Interviewer: What surface of the target does this nanobody cover?

Designer: A largely hydrophobic helical stretch near the C-terminus of GlpE, a thiosulfate sulfurtransferase from Mycobacteriales, and the acidic residues around it. The structures and binding changes all come from a computational model, not from measurement.

Interviewer: The target sequence is: MSRIDRILDAARSRYRRLPADEVPEALRRGAVLVDIRPQAQRAREGEVPGALVIERNVLEWRCDPTSDARLPQAVDDDVEWVILCSEGYTSSLAAAVLLDLGLHRATDVIGGYHALQAAVLLAELEPLGRC

The starting nanobody is: EVQLVESGGGLVQPGGSLTLSCAASGSTSNILLTAWYRQAPGKKRELVAGILYSGRAKYMDSVKGRFTISRDNAKNSVYLQMNSLRAEDTAVYYCAAAALIPSPGGGLDIYWGQGTLVTVSS

Folding the sequences together gives this model.
């Protein structure tokens, strides 16, 4: 097991990660989906409608309710931040850092953007089957 | 990389049952979605049923209540239980998997099996 894999496992042990198909329910309960992918990855892979785009390098300052650089959504420590990257690796590290800030509902999406795509493919079975 | 092998197809009478199996090998822990498609002669390939890595399943309208998709993680296999079969279910059935390439930046690949023929005929 690599050193980065050990750190990743430790980060993921601190909270419950979300399966991609649970993201719509999380949004309905008021969670904020955050896309931390760089612009180049979003251009290549696709945008996620309804997600806030906060690139990884500024994430903590945007989500910290005590930061002068906070976004309007960063209202308190009870916000459910759902962090999304392409494949679900760096998002786990990012979620762990948000937990360190006291944002105790921070989480990430298992499998990242690609898992969201898989969940959309599944959800669209009925519309495609009607064709 | 992932390899998929379908089995369980054959000839069955209307009203009969079959169980299709899709055995996965290789990097199976990265499979996000497994689905069954079917293609009848002269028709487009259509999505029949799918199961997400979370266990969430979905079915096309014409098979709801008759077909059940399930997953056995210990055997790295996905099954399609087909009951109350009809002539219109005759098709080649394909297993497909969407899997995450395990290296960062590797992306998502779609893998297909070879297909298994289901014939529903008197």
């Amino acid at each position: 097991m690599s050193r980065i894999d050990r750190i990743l496992d430790a980060a993921r042990s601190r909270y419950r990660r979300l399966p991609a198909d649970e993201v719509p329910e999380a949004l309905r309960r008021g969670a904020v989906l955050v896309d931390i992918r760089p612009q180049a990855q979003r251009a290549r892979e696709g945008e996620v409608p309804g997600a806030l785009v906060i690139e990884r390098n500024v994430l903590e300052w945007r989500c910290d309710p005590t930061s002068d650089a906070r976004l309007p959504q960063a209202v308190d420590d009870d916000v459910e931040w759902v962090i999304l990257c392409s494949e679900g690796y760096t998002s786990s590290l990012a979620a762990a850092v948000l937990l360190d800030l006291g944002l105790h509902r921070a989480t990430d999406v298992i499998g990242g953007y690609h898992a969201l795509q898989a969940a959309v493919l599944l959800a669209e079975l009925e519309p495609l089957g009607r064709c | 990389e992932v390899q998929l092998v379908e089995s369980g197809g054959g000839l069955v009478q209307p009203g009969g049952s079959l169980t299709l199996s899709c055995a996965a090998s290789g990097s199976t822990s990265n499979i996000l979605l497994t689905a069954w498609y079917r293609q009848a002669p002269g028709k487009k390939r259509e999505l029949v049923a799918g199961i997400l890595y979370s266990g969430r399943a979905k079915y096309m309208d014409s098979v709801k209540g008759r077909f059940t998709i399930s997953r056995d993680n210990a055997k790295n296999s996905v099954y399609l239980q087909m009951n109350s079969l009809r002539a219109e279910d005759t098709a080649v059935y394909y297993c497909a998997a969407a899997a995450l390439i395990p290296s960062p930046g590797g992306g998502l690949d779609i893998y297909w099996g070879q297909g298994t023929l289901v014939t529903v005929s008197s």

Numbering is sequential along each chain, not by an antibody scheme. Could the first round, R56K in CDR2 with G107S in CDR3, weaken the interaction?

Designer: Yes, it is predicted to weaken it greatly. Originally, R56 rests against target L122, and the G107 backbone hydrogen-bonds to target E87. The variant has no reliable placement, and this round alone cannot separate the edits.

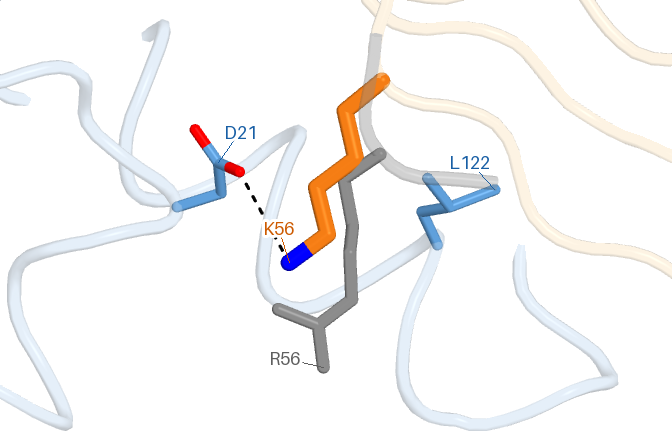
R56K is shown near target D21 and L122, with the old side chain gray, the new one orange and target residues blue. Dashes in these pictures mark polar contacts in a single prediction; only those that persist from model to model count as bonds in the text.

Interviewer: With R56K alone, is the binder tighter or looser than the start?

Designer: Neither; predicted affinity is about the same, so the start stays. Lysine keeps the positive charge and trades target L122 for D21, while binder L32 gains target A118. That suggests the earlier loss comes from G107S or the combination.

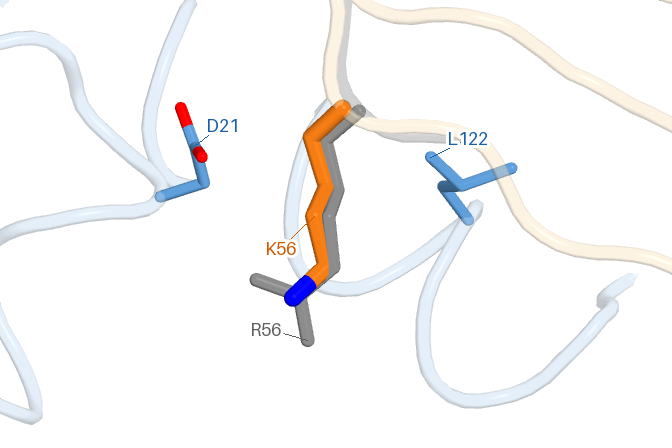
R56K is shown with target D21 and L122.

Interviewer: L32G in CDR1 with R56G: keep or toss?

Designer: Toss; predicted binding is far worse. L32 lies against target H114 and A115, and R56 against L122. Glycines remove both side chains and may loosen the loops, but no dependable structure emerges, and neither edit can be singled out.

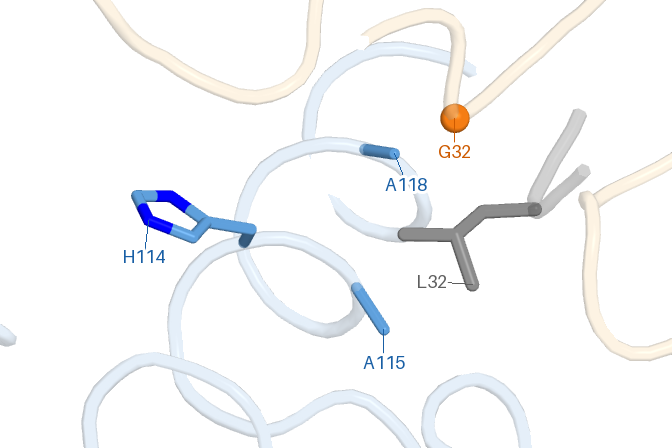
L32G is shown with target H114, A115 and A118.

Interviewer: Is S54N in CDR2 a gain or a loss?

Designer: A large predicted loss. S54 sits against target P19 and hydrogen-bonds to D21. The variant's position is uncertain, but asparagine may be too long to make that bond in the same space.

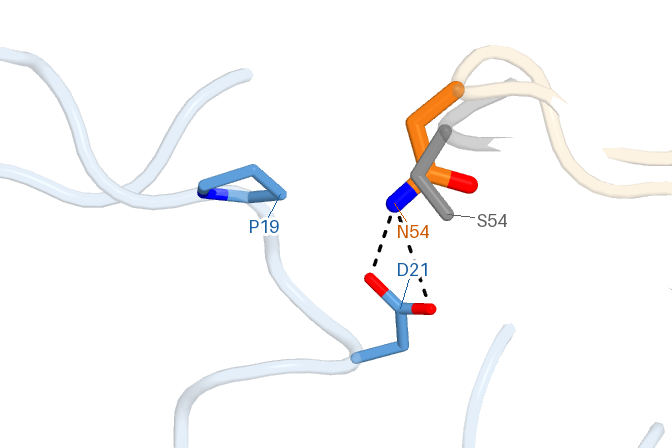
S54N is shown with target P19 and D21.

Interviewer: After G107N, does the binder attach better?

Designer: No, it is expected to attach far less well, with no convincing bound arrangement. In this design, the backbones of G105, G106 and G107 all bond to target E87. I infer that this loop shape needs glycine's freedom at 107.

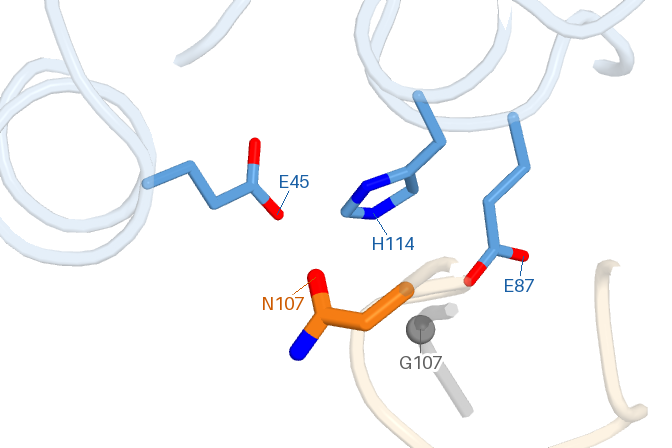
G107N, laid onto the earlier design's pose, is shown with target E45, E87 and H114.

Interviewer: Is the S103G variant, in CDR3, the better binder?

Designer: Yes, predicted better, and it becomes the best design so far. Serine only grazes target E87, and glycine grazes E87 and Y89, so the contacts don't explain the gain. Extra flexibility may let the loop settle differently.

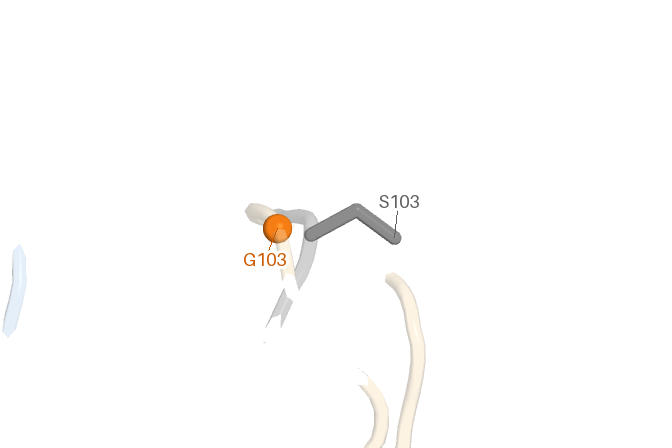
S103G is shown, with no target residue close enough to draw.

Interviewer: Could adding Y53S in CDR2 weaken the interaction?

Designer: Yes, the model has it much weaker. Y53 hydrogen-bonds to the backbone of target A20 and I110, and nestles against both and A115. The variant cannot be placed with confidence; serine probably lacks the reach and bulk for either job.

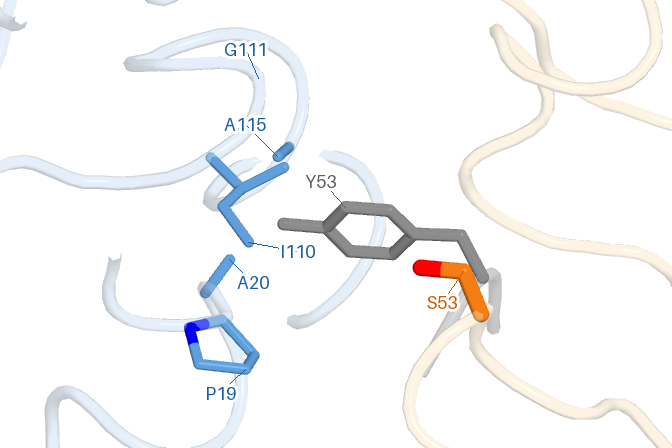
Y53S is shown with target P19, A20, I110, G111 and A115.

Interviewer: With L100S and I110E in the binder's CDR3, is binding tighter or looser than in the best design so far?

Designer: Predicted tighter, so both join S103G. L100 touches target E87 and H114; serine keeps the H114 contact and adds a hydrogen bond to it. Binder E110 retains isoleucine's contact with target L128 and also reaches G129, bonding to its backbone. Elsewhere, binder R56 gains target L122 and the G103 backbone bonds to target E87, while binder L108 leaves H114. The new hydrogen bonds plausibly help, but neither edit earns the credit alone.

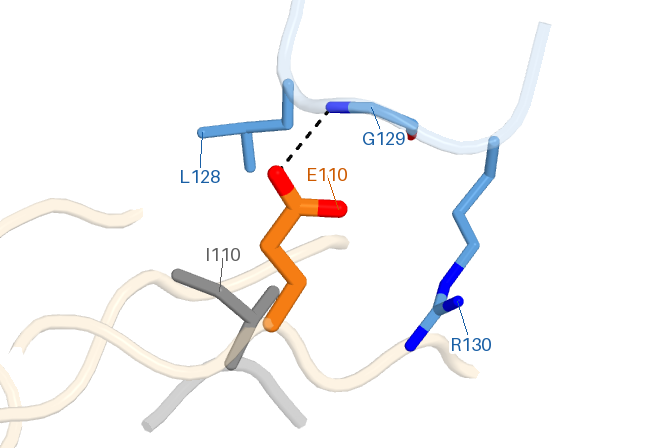
Binder I110E is shown with target L128, G129 and R130.

Interviewer: G107S on this design: keep or toss?

Designer: Either; computed binding hardly changes, and glycine stays. Both residues merely brush target H114. G107 no longer bonds to target E87 here, which may be why serine is now tolerated.

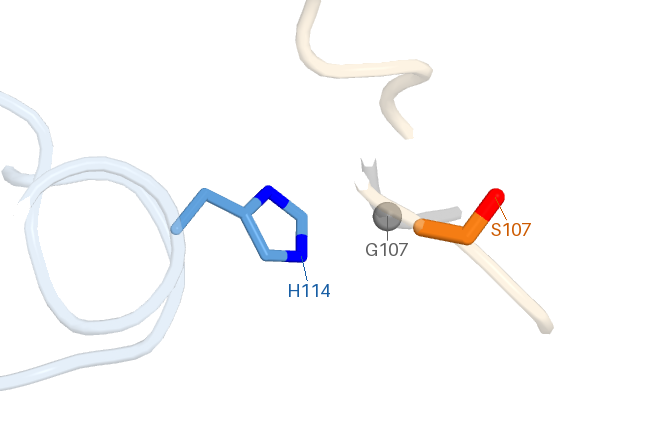
G107S is shown with target H114.

Interviewer: Is Y53W a gain or a loss?

Designer: A large loss in the prediction, without a trustworthy pose. Tryptophan is aromatic but bulkier, and lacks tyrosine's hydroxyl. The site by target A20, I110 and A115 seems to need tyrosine's particular shape and hydrogen bonding.

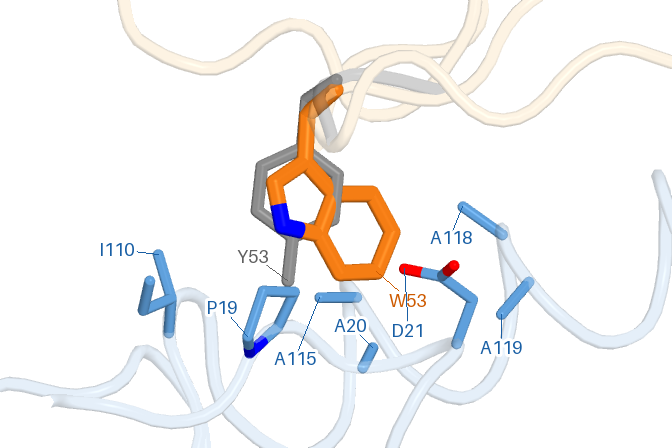
Y53W, laid onto the earlier design's pose, is shown with target residues including A20, I110 and A115.

Interviewer: Does the binder attach better after G50N in CDR2?

Designer: No, modelled attachment is far poorer. G50 only skims target L122, and the variant has no clear binding position, so contacts say little. There may be no room for a side chain.

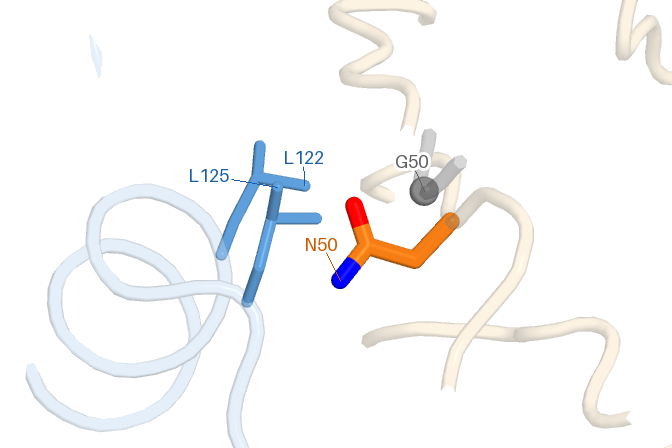
G50N is shown with target L122 and L125.

Interviewer: Does Y53Q with A96F, at the base of CDR3, make a better binder?

Designer: No, predicted far worse, with no reliable complex. Glutamine can hydrogen-bond but has no ring to lay against target A20, I110 and A115. A96 lightly touches target L128, and phenylalanine might crowd its surroundings. Either edit or both could be responsible.

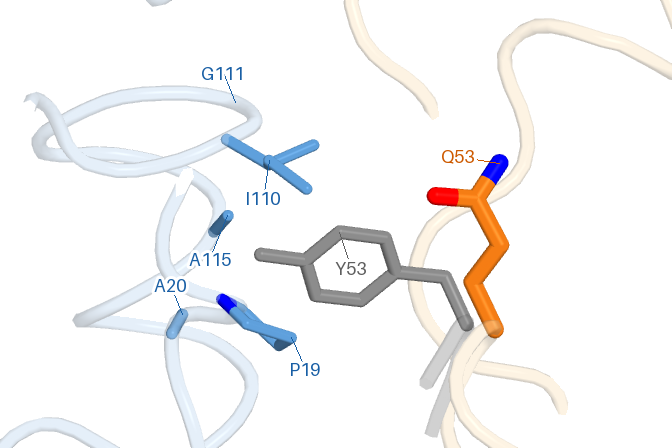
Y53Q is shown with target P19, A20, I110, G111 and A115.

Interviewer: Could A98L with S100L, both in CDR3, weaken the interaction?

Designer: Unlikely; it is predicted to stay similar, and neither is carried forward. L98 meets target A118, where alanine only grazed L128. L100 still touches target H114 but loses the hydrogen bond. Backbone bonding to target E87 moves from binder G103 to G105 and G106, and P104 gains target Y89. Meanwhile Y53 loses its packing against target A20, and K58 its bond to target A123. The gains and losses may cancel.

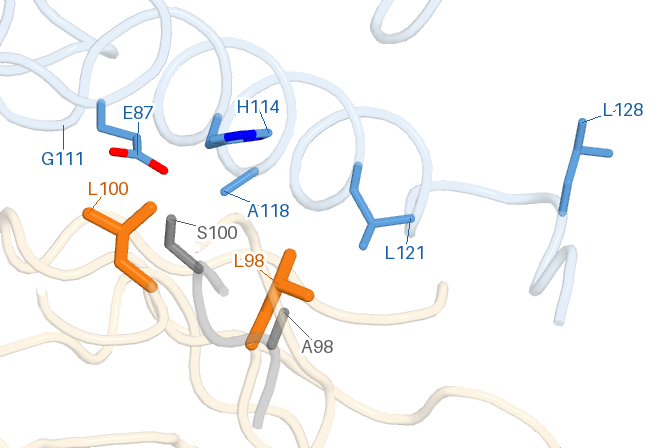
A98L and S100L are shown with target residues including E87, H114, A118 and L128.

Interviewer: A57T in CDR2 with A98Y: tighter or looser?

Designer: Tighter by prediction, giving a new best design so far. Y98 reaches target L121, a hydrophobic contact alanine lacks, although binder framework residue Y37 loses its contacts with target P127 and L128. Position 57 has no consistent target contact before or after. Y98 offers the more visible explanation, but the round doesn't isolate it.

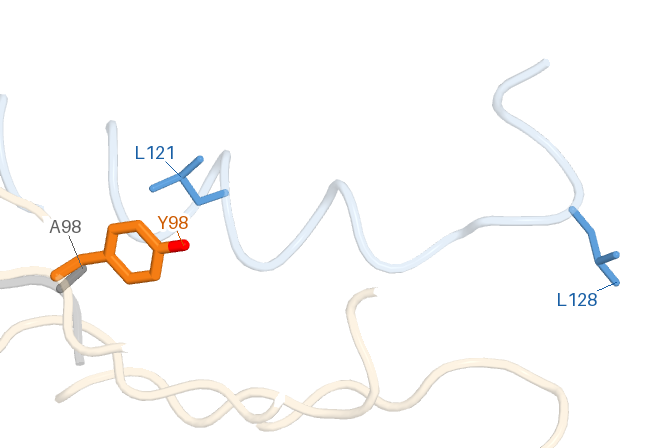
A98Y is shown with target L121 and L128.

Interviewer: P102M with G103L in CDR3: keep or toss?

Designer: Toss; computed binding worsens. Methionine meets target E87 more fully than proline, and binder L32 gains target A118, but position 103 loses its backbone bond to E87. Replacing both a proline and a glycine probably reshapes the turn.

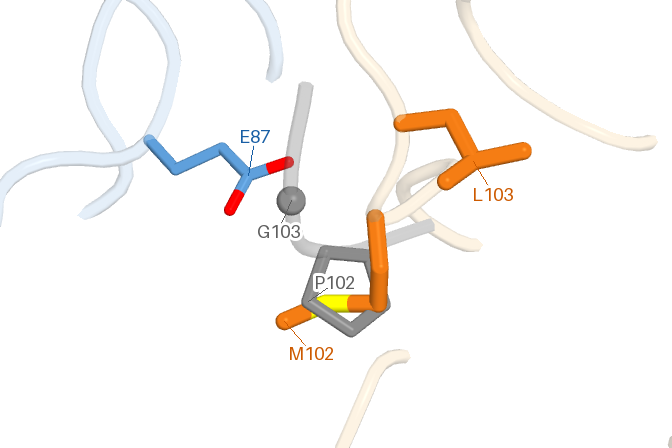
P102M and G103L are shown with target E87.

Interviewer: Is S100L alone a gain or a loss?

Designer: A large predicted loss. Leucine presses against target E87 and H114 without serine's hydrogen bond, and the binder shifts. L33 loses target A118 and L121, and Y98 moves from target L121 to L128. New contacts from binder G106 to E87 and L108 to H114 evidently don't compensate. Serine seems to suit this arrangement, though its value depends on context, since the same edit is about neutral alongside A98L.

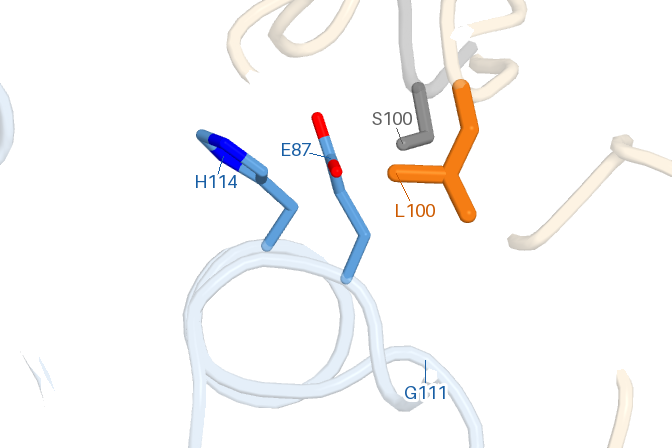
S100L is shown with target E87, G111 and H114.

Interviewer: Which design is best overall?

Designer: The one carrying A57T, A98Y, L100S, S103G and I110E. It is predicted to bind far better than the start, with moderate confidence in its interface.

Its sequence is: EVQLVESGGGLVQPGGSLTLSCAASGSTSNILLTAWYRQAPGKKRELVAGILYSGRTKYMDSVKGRFTISRDNAKNSVYLQMNSLRAEDTAVYYCAAYASIPGPGGGLDEYWGQGTLVTVSS

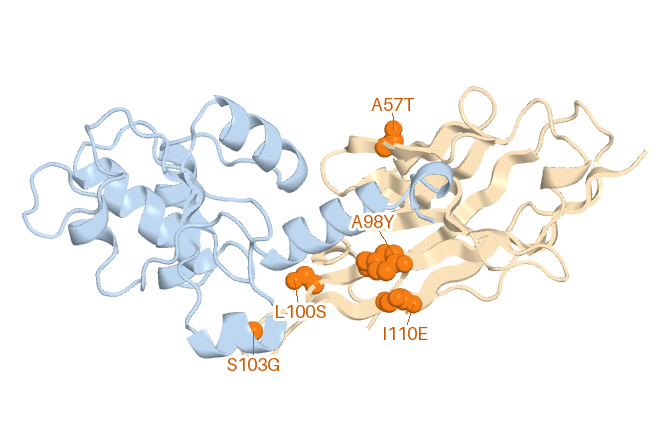
The final complex is shown with the target pale blue, the binder pale orange and side chains that differ from the start as orange spheres.

Interviewer: What does this target want from a binder?

Designer: The predictions favor a closely fitted CDR2, with tyrosine at 53 bonding to the backbone of target A20 and I110, and a small serine at 54 bonding to D21. Binder leucines 32, 33, 47 and 52 cover the target stretch from H114 to L125. Positively charged R56 and K58 form salt bridges with target D21 and E126, though lysine serves equally at 56 in the starting design.

In CDR3, they favor serine at 100 for target H114 and glycine at 103 for a backbone bond to E87. Y98, against target L121, belongs to the best design along with T57 and E110, but none is assessed alone.

They disfavor serine or tryptophan at 53, asparagine at 50 or 54, and the pairs L32G with R56G, Y53Q with A96F, and P102M with G103L. They also argue against replacing G107 while its backbone holds target E87.